# Reading an antibody interface on a DUF1488 protein, mutant by mutant

The target, a DUF1488 domain-containing protein from Oxalobacteraceae: MNQQISPTLTDSGVLFTVTVDSLRHQCLIQKDALMQLTGSQPGNADLDEMTVFRSFEGKISGVARRLVAAGVQGGPLVLTRNTFAAPPVAS

The starting antibody Fv: VH: EVQLVESGPSLVKPSQTLSLTCSVTGDSITSNFWNWIRKFPGNKLEFMGYISLRGSTYYKPSLKSRISITRDTSKNQYFLQLNSVTAEDTATYYCARNYLSPTGLPLGLGYWGQGTSVTVSS VL: DIQMTQTTSSLSASLGDGITISCRASQDILNFLNWYQQKPDGTVKLLIYYASYLHSGVPSRFSGSGSGTDYSLTISNLEQEDIATYFCQQGTFDDETFGGGTKLEIK

Predicted structure:
């Protein structure tokens, strides 16, 4: 049975799934992470989250799959602004 | 210091299976992502796939029907098998380990083996 | 597939010069861009990850810049040891692809 859950807009962001080792994993990309992908400012009420998700879907899913493969847990796995941020600068 | 060393045959006949070993010292293969990369004549590089710290695998879609990446954690080794090879699989094969972000995201191929040359020919 | 283009296949420069190598992606790669150095003996080293971060042990005369689709590697104060081929690579899970390389020679 190959039921796929289509990406769904929620109050918290876009809910989607990825497959790793033949298992489906529920993921959520937050609005702030989507805004970072476009360079939009935080709090932009005009952000079309689903359109942004579709534009970057392959890359978002690739990042999610790699985090799942690394053993990062979540129900759902949450992708935040920090997921796509540069590594911290050493002080 | 992390070191990766590729080993295996330098000549493989068409239609056979290419089998390579990456021997890792200075790190555990359960600590990172472990990759296979190849360089064709003419210097084109191709990512082939990886096995993760959890043993999860990913294969480049164009190779998925004939590639397998496995590991033996007791020997600290991981392996490439490429089935049904042709002359177009002639390349230098590299194993490589990622550099990881603080969140565990693989960023770049931080450590590479020296490479092993494989020719597919009658 | 995301195509990575290095339009300059070879470059010749003098010791002490600065040079810039360009890399263009066919679509936005979100700063998931790495630079590698392949020495003539075939050894490969990671120089830059995430567009602009130096990997451990890489001299500060190497730097990376860019965003979106356009990225650059800059090498200042060229030294003899910098003779190598330089590759860019976009590093997403599904689309990891390399540029064609830029060979640097010191004259």
């Amino acid at each position: 049975m190959n039921q796929q859950i289509s990406p769904t807009l929620t109050d918290s962001g876009v809910l989607f799934t990825v497959t790793v080792d033949s298992l489906r994993h529920q993921c959520l990309i937050q609005k702030d992470a989507l805004m970072q992908l476009t360079g939009s400012q935080p709090g932009n009420a005009d952000l079309d989250e689903m359109t942004v998700f579709r534009s970057f879907e392959g890359k978002i899913s690739g990042v999610a799959r790699r985090l799942v493969a690394a053993g990062v847990q979540g129900g759902p796995l949450v992708l935040t602004r920090n997921t796509f941020a540069a590594p911290p600068v050493a002080s | 210091e992390v070191q990766l060393v590729e080993s295996g045959p330098s000549l493989v006949k068409p239609s056979q299976t290419l089998s390579l070993t990456c021997s890792v010292t200075g790190d555990s293969i359960t600590s990172n992502f472990w990759n296979w990369i190849r360089k064709f004549p003419g210097n084109k590089l191709e990512f082939m796939g990886y096995i993760s710290l959890r043993g999860s695998t990913y294969y480049k879609p164009s190779l998925k029907s004939r590639i397998s990446i496995t590991r033996d954690t007791s020997k600290n080794q991981y392996f490439l098998q490429l089935n049904s090879v042709t002359a177009e699989d002639t390349a230098t094969y590299y194993c490589a380990r990622n550099y990881l972000s603080p969140t565990g995201l693989p960023l770049g191929l931080g450590y590479w083996g020296q490479g092993t040359s494989v020719t597919v020919s009658s | 597939d995301i195509q990575m283009t290095q339009t300059t296949s070879s470059l010749s420069a003098s010791l002490g010069d600065g040079i810039t190598i360009s890399c263009r992606a066919s679509q936005d790669i979100l700063n998931f861009l790495n630079w590698y150095q392949q020495k003539p003996d075939g050894t490969v080293k990671l120089l830059i990850y995430y567009a602009s971060y130096l990997h451990s042990g890489v001299p500060s005369r190497f730097s990376g810049s860019g965003s979106g689709t356009d990225y650059s590697l800059t090498i200042s104060n060229l030294e003899q040891e910098d003779i190598a081929t330089y590759f860019c690579q976009q590093g997403t899970f599904d689309d990891e692809t390399f540029g064609g390389g830029t060979k640097l020679e010191i004259k």

The site centred on a target helix carrying the positively charged K59, R65 and R66, the hydrophobic V63 and L67, and the small A69 and A70. Nearby lay D21, a patch formed by L37 and F56, and a tail rich in alanine and proline that ran from F84 onward. All structures and outcomes here were computed by a structure prediction model rather than measured, so real binding may differ.

Antibody residues carry H: for the heavy chain or L: for the light chain, and target residues have no prefix. Numbering runs sequentially along each chain, without an antibody numbering scheme. Each mutant was made from the working design, meaning the best design up to that point, and was compared with it.

## The helix and the tail

The first mutant, H:F33E + L:F93S, greatly reduced predicted binding. In CDR-H1, the ring of H:F33 had rested against A69 and A70, while L:F93 in CDR-L3 had only grazed R66. The mutated antibody could not be placed on the target with confidence. A charged glutamate is a poor partner for alanine methyl groups, which makes the heavy-chain mutation a plausible cause, but the two effects were not separated.

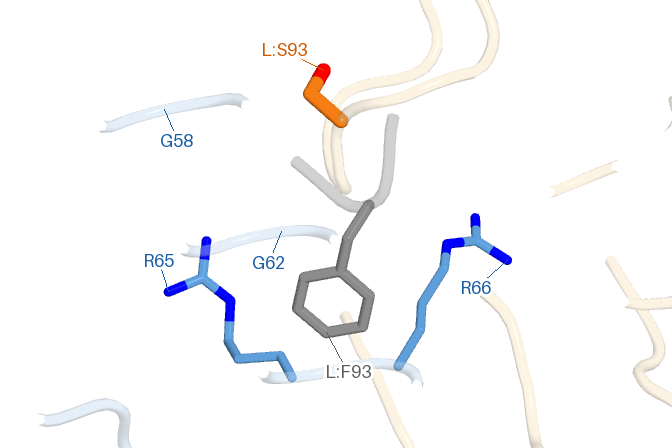
L:F93S beside G58, G62, R65 and R66, with the old side chain in gray, the new one in orange and target residues in blue. Here and below, any dashes link polar atoms that lie close in one sampled model; the text follows the consensus of the predictions, so the two can differ.

With L:Y50I, in CDR-L2, predicted binding was reduced. The tyrosine had lain along A85, A86 and P87 and made a hydrogen bond to the backbone of F84. Isoleucine kept only the contact with A86. Elsewhere, H:P102 picked up P87, and L:Q27 lost its hydrogen bond to K59. Tyrosine probably suited the tail because it offered both a broad ring and a hydroxyl that could reach the backbone.

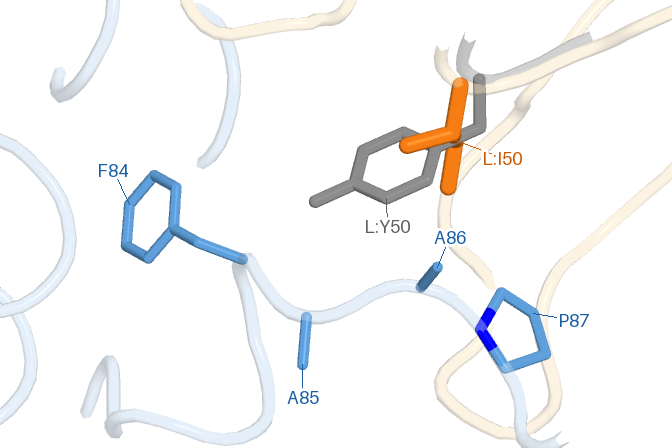
L:Y50I with the target's F84, A85, A86 and P87.

L:D94W, in CDR-L3, reduced predicted binding sharply. The aspartate had formed a salt bridge with R65, and with tryptophan in its place no reliable arrangement of the complex emerged. The mutation removed a negative charge and added a large ring beside the basic helix, and either could have mattered.

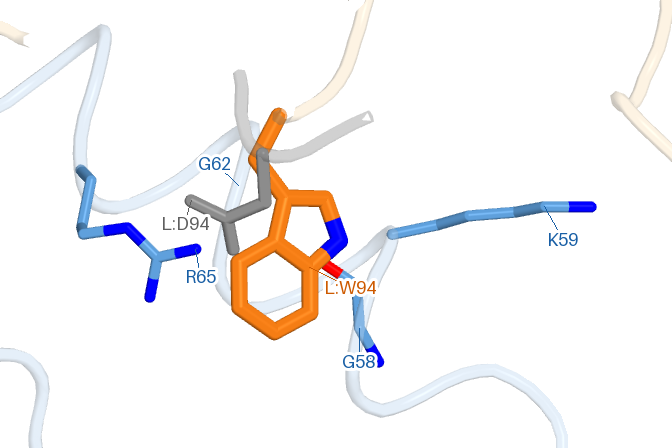
L:D94W near the target's G58, K59, G62 and R65.

Next door, L:F93E left predicted binding essentially unchanged. Where phenylalanine had only brushed R66, glutamate touched G58 and K59, formed a salt bridge with K59 and made a backbone hydrogen bond to R66. These new contacts brought no clear benefit, perhaps because pairing charges also means stripping water from them. The mutation was not kept, and the starting antibody remained the working design.

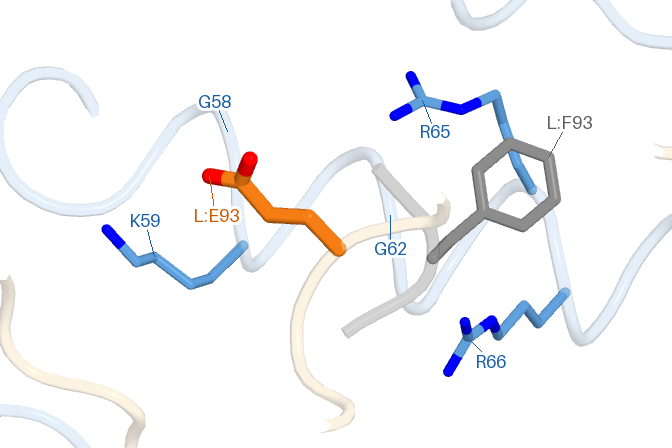
L:F93E among the target's G58, K59, G62, R65 and R66.

Predicted binding was reduced for H:T57N + L:Y50V. Position H:57, in CDR-H2, had only marginal contact with D21 as either residue. Valine at L:50 gave up the tyrosine's hydrogen bond and its hold along the tail, leaving a faint touch on P87, although L:Y53 gained a contact with V89. The resemblance to L:Y50I suggests that a short, branched side chain was again a poor substitute for the ring.

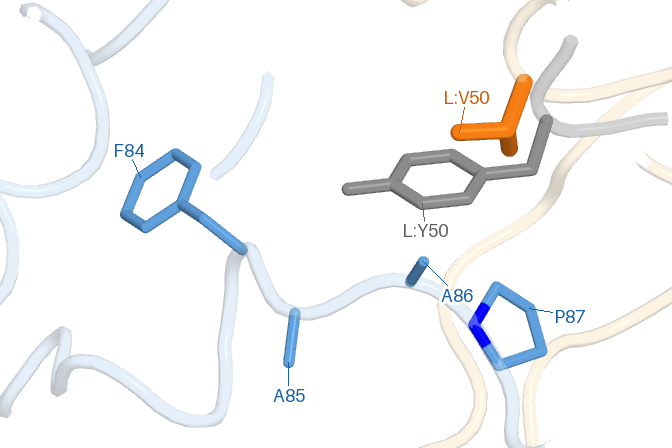
L:Y50V alongside target residues F84 to P87.

## CDR-L1, CDR-H2 and the hydrophobic patches

L:F32N, in CDR-L1, strongly reduced predicted binding. Phenylalanine had sat against V63, whereas asparagine merely skimmed K59. The hydrogen bond from L:Q27 to K59 also disappeared, and L:Y53 gained V89. A small polar amide presumably could not cover the hydrophobic side of the helix as the ring had.

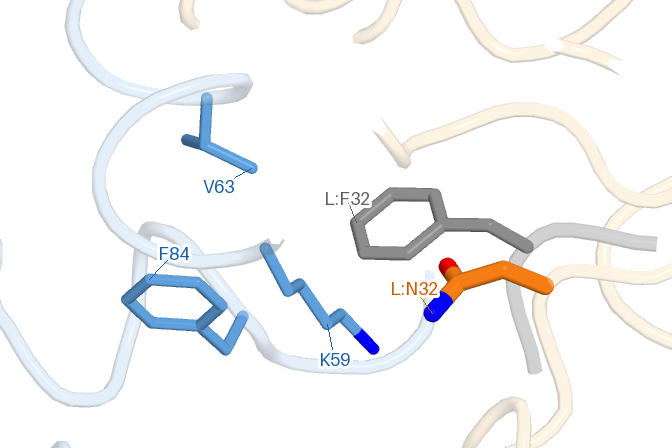
L:F32N with the target's K59, V63 and F84.

The pair L:L30F + L:Y53I reduced predicted binding. In CDR-L1, phenylalanine met the same residues as leucine had, namely L37, F56 and K59, but nearby L:D28 lost its backbone hydrogen bond to K59. In CDR-L2, isoleucine retained the tyrosine's contact with P87 and dropped A86. The cost could have come from extra bulk in one loop, thinner coverage by the other, or both.

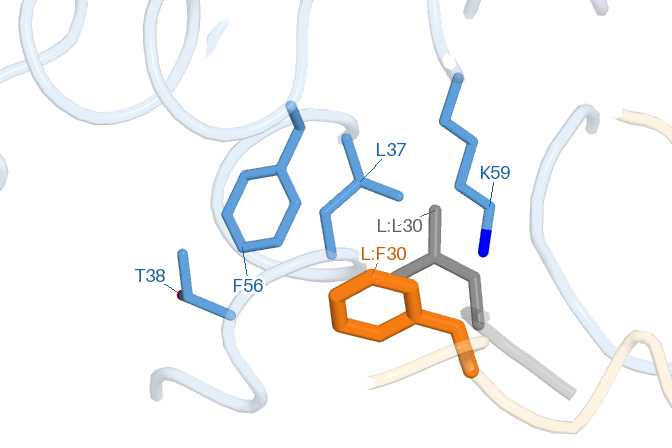
L:L30F next to the target's L37, T38, F56 and K59.

For H:S52Y, in CDR-H2, predicted binding was greatly reduced. Serine had nestled against A69 and made a hydrogen bond to its backbone, and the tyrosine mutant gave no trustworthy model of the complex. A serine that reaches the target's backbone sits very close to it, so there was probably little room for a ring.

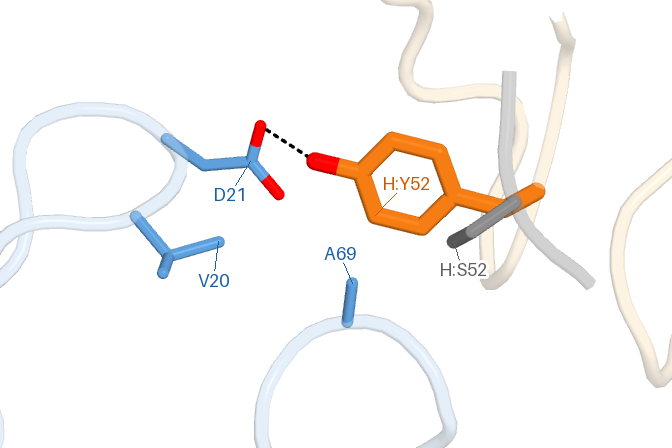
H:S52Y near the target's V20, D21 and A69.

Combining L:D28Q + L:L30F, both in CDR-L1, reduced predicted binding. L:D28 had touched F56 and made a backbone hydrogen bond to K59, but glutamine made only glancing contact with L37 and K59. Phenylalanine again kept the leucine's partners. Elsewhere, L:Q27 lost its bond to K59 and H:L105 lost L67, while H:F33 gained R66. Both mutants containing L:L30F had now lost the backbone bond at L:28, which hints that the larger ring disturbed the loop, though neither tested it alone.

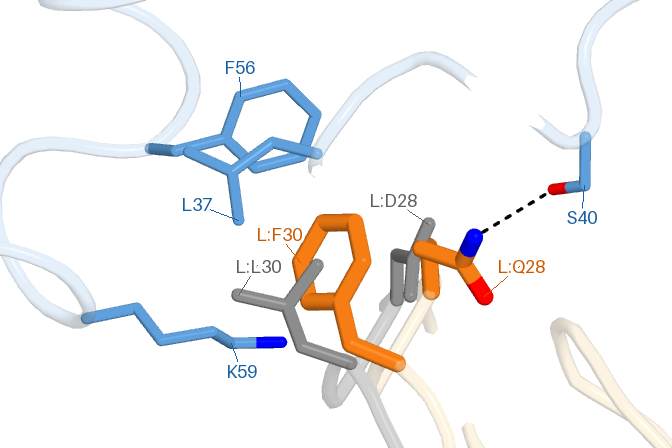
L:D28Q + L:L30F with the target's L37, S40, F56 and K59.

H:S56K, in CDR-H2, brought a large reduction in predicted binding. The serine had made a hydrogen bond to D21 and leaned on A69. Lysine might seem a natural partner for the acidic D21, yet the antibody's position on the target became uncertain. The likely explanation is that a long side chain did not fit where a short hydroxyl had already bridged the gap.

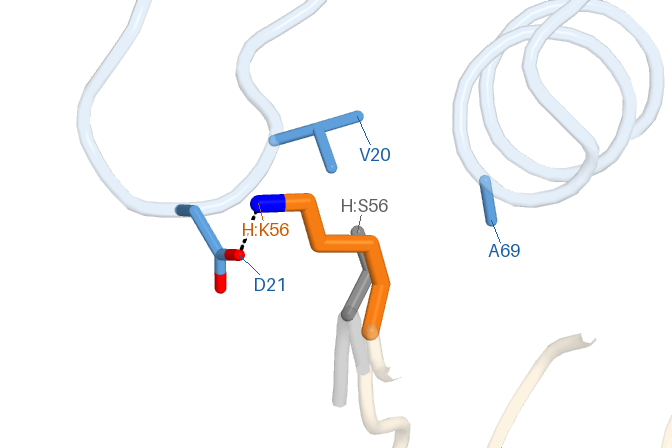
H:S56K beside the target's V20, D21 and A69.

With H:L105E + L:Y53L, predicted binding was reduced. H:L105, in CDR-H3, had covered V63 and L67, and glutamate found no consistent partner, as might be expected of a charge facing a nonpolar surface. Leucine at L:53 kept P87 and lost A86, just as isoleucine had, and L:Q27 lost its bond to K59. Both mutated positions gave up hydrophobic contact, so neither can take the whole blame.

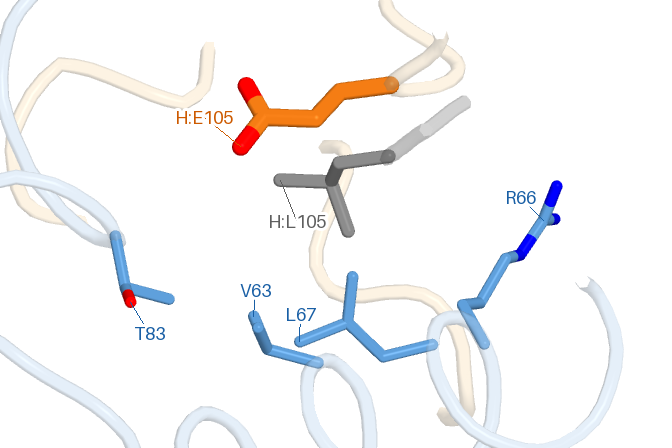
H:L105E with the target's V63, R66, L67 and T83.

The single mutation L:L30W reduced predicted binding. Tryptophan retained L37 and F56 but reached T38 in place of K59. L:Q27 also lost its bond to K59, H:L105 came away from L67, and H:F33 gained R66. Together with the phenylalanine mutants, this suggests that leucine was already a good size for the patch and that a larger aromatic side chain upset neighbouring contacts.

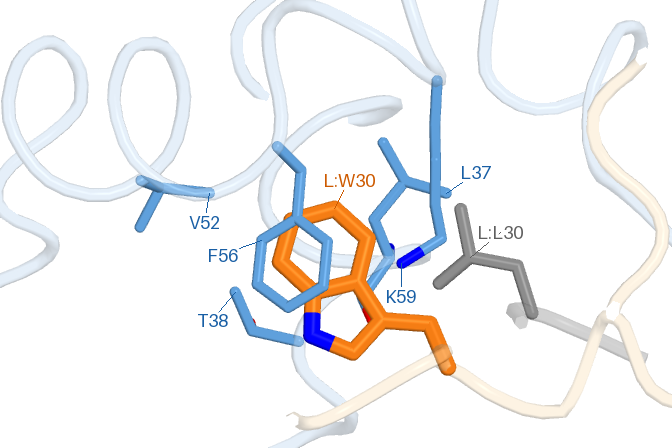
L:L30W among the target's L37, T38, V52, F56 and K59.

## CDR-H2 at the end of the helix

Predicted binding was heavily reduced by H:S52R. As with tyrosine, replacing the serine that touched A69 and bonded to its backbone left no dependable placement of the antibody. Arginine and tyrosine differ in chemistry but are both large, so their shared outcome points to limited space, the loss of a well-placed hydroxyl, or both.

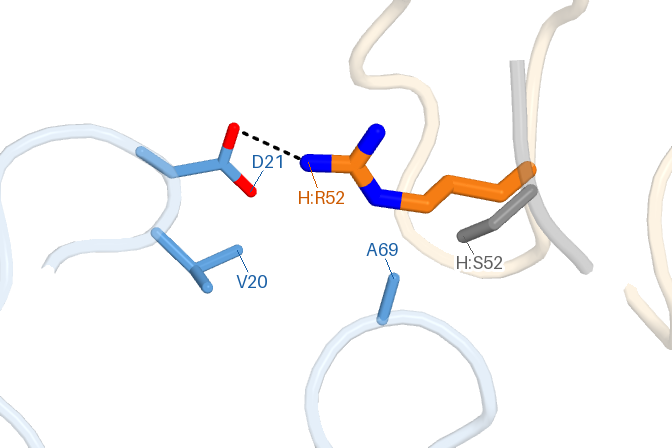
H:S52R near the target's V20, D21 and A69.

One position along, H:L53Q greatly improved predicted binding. Glutamine lay against A70, as leucine had. Around it, H:R54 gained close contact with V68, and H:F33 traded A69 for R66. These modest shifts do not readily explain so large an effect. One possibility is that glutamine could touch A70 with its methylene groups while offering a polar tip to water. This mutant became the working design, and H:Q53 was carried forward.

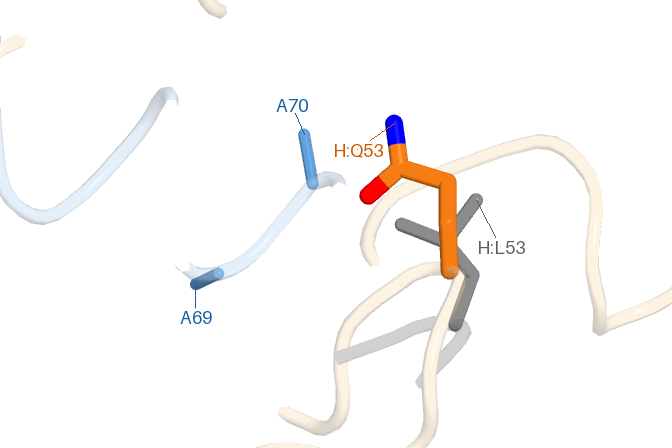
H:L53Q beside the target's A69 and A70.

On that background, H:R54S + L:F93L greatly reduced predicted binding. In the working design, H:R54 formed a salt bridge with D21, bonded to the backbone of V68 and rested on V68 and A69. Serine offered only a hydrogen bond to the backbone of A69. L:F93 had by now settled against K59 and V63 with a backbone hydrogen bond to R66, and leucine kept only K59.

Elsewhere, L:F32 lost a contact with F84, while H:F33 regained A69 and L:D94 added a backbone bond to R66. The missing charge and reach of the arginine may have been costly, but so may the missing ring. Neither mutation was kept.

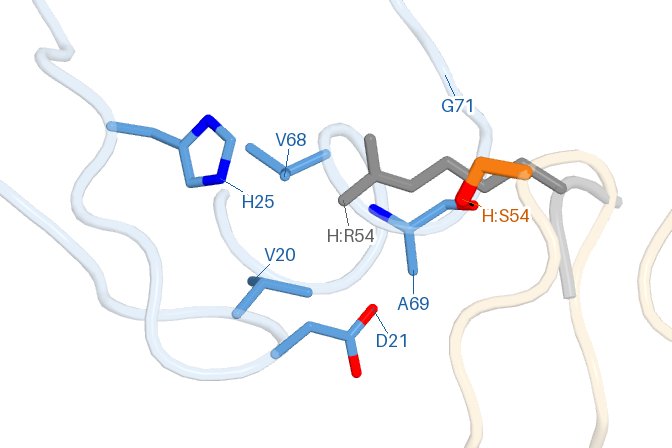
H:R54S with the target's V20, D21, H25, V68, A69 and G71.

## The CDR3 loops

H:L107M, in CDR-H3, reduced predicted binding. Both side chains touched P87, so the contacts do not explain the difference. The branched leucine may have fitted the proline ring more snugly than the flexible methionine, and it stayed in the working design.

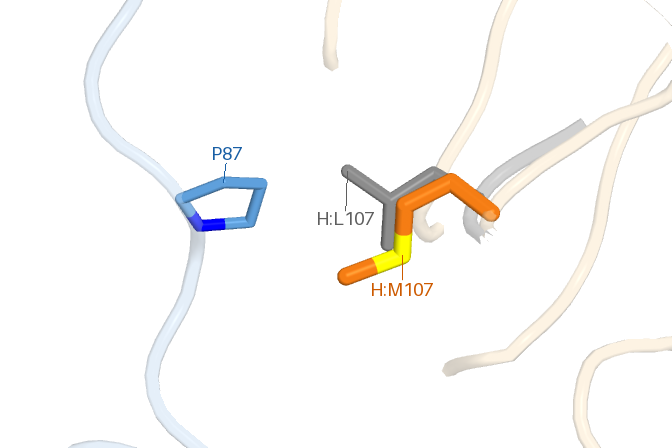
H:L107M next to the target's P87.

With L:T92I + L:D94E, in CDR-L3, predicted binding was improved. Isoleucine preserved the backbone hydrogen bond to R66 and added contact with K59. Glutamate preserved the salt bridge with R65 and also lay against R65 and R66. H:F33 regained A69, while H:Y50 lost contact with R66, H:R54 no longer pressed against V68, and L:Q27 lost its bond to K59.

Lysine and arginine have hydrocarbon stems beneath their charged tips, and the new side chains may have made better use of that surface. Their separate contributions are unknown, and both were kept.

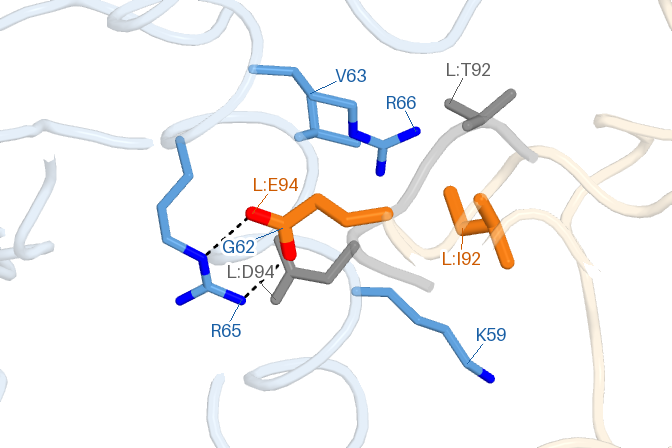
L:T92I + L:D94E with the target's K59, G62, V63, R65 and R66.

## The whole interface

The best design overall carried H:L53Q + L:T92I + L:D94E. Its predicted binding was greatly improved over the start, and its interface was modelled with confidence.

The final sequences: VH: EVQLVESGPSLVKPSQTLSLTCSVTGDSITSNFWNWIRKFPGNKLEFMGYISQRGSTYYKPSLKSRISITRDTSKNQYFLQLNSVTAEDTATYYCARNYLSPTGLPLGLGYWGQGTSVTVSS VL: DIQMTQTTSSLSASLGDGITISCRASQDILNFLNWYQQKPDGTVKLLIYYASYLHSGVPSRFSGSGSGTDYSLTISNLEQEDIATYFCQQGIFEDETFGGGTKLEIK

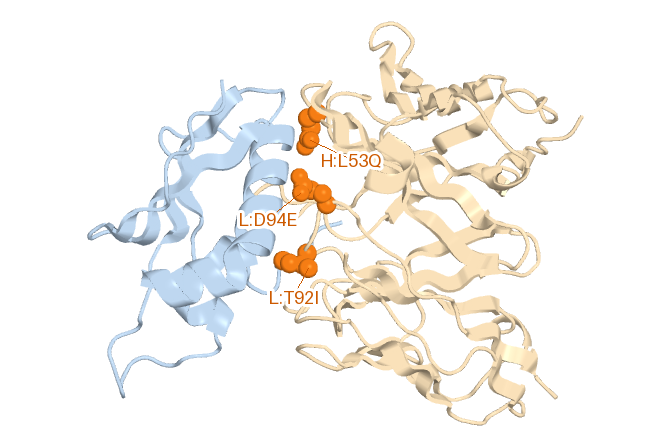
The final complex, with the target in pale blue, the antibody in pale orange and the side chains of H:Q53, L:I92 and L:E94 as orange spheres.

Along the basic helix, the predictions favored acidic partners for the arginines, with L:E94 at R65 and L:E96 at R66, supported by backbone hydrogen bonds from L:G91 and L:I92 to R66. Isoleucine at L:92 and glutamate at L:94 were favored as a pair, whereas an extra acid at L:93 made no clear difference. Around D21, A69 and A70, the preference was for small serines at H:52 and H:56 and glutamine over leucine at H:53. The case for keeping H:R54 rested on a double mutant.

On the nonpolar surfaces, the predictions favored phenylalanine at L:32 near V63 and F84, tyrosine at L:50 to cover the tail and bond to its backbone, and leucines at L:30 against L37 and F56 and at H:107 against P87. H:F33, H:L105 and L:Y53 also supplied hydrophobic contact, though none was mutated alone. The changes to avoid, by these predictions, were bulk at the CDR-H2 serines or at L:30, smaller replacements for the rings at L:32 and L:50, and a large uncharged residue in place of the acid facing R65.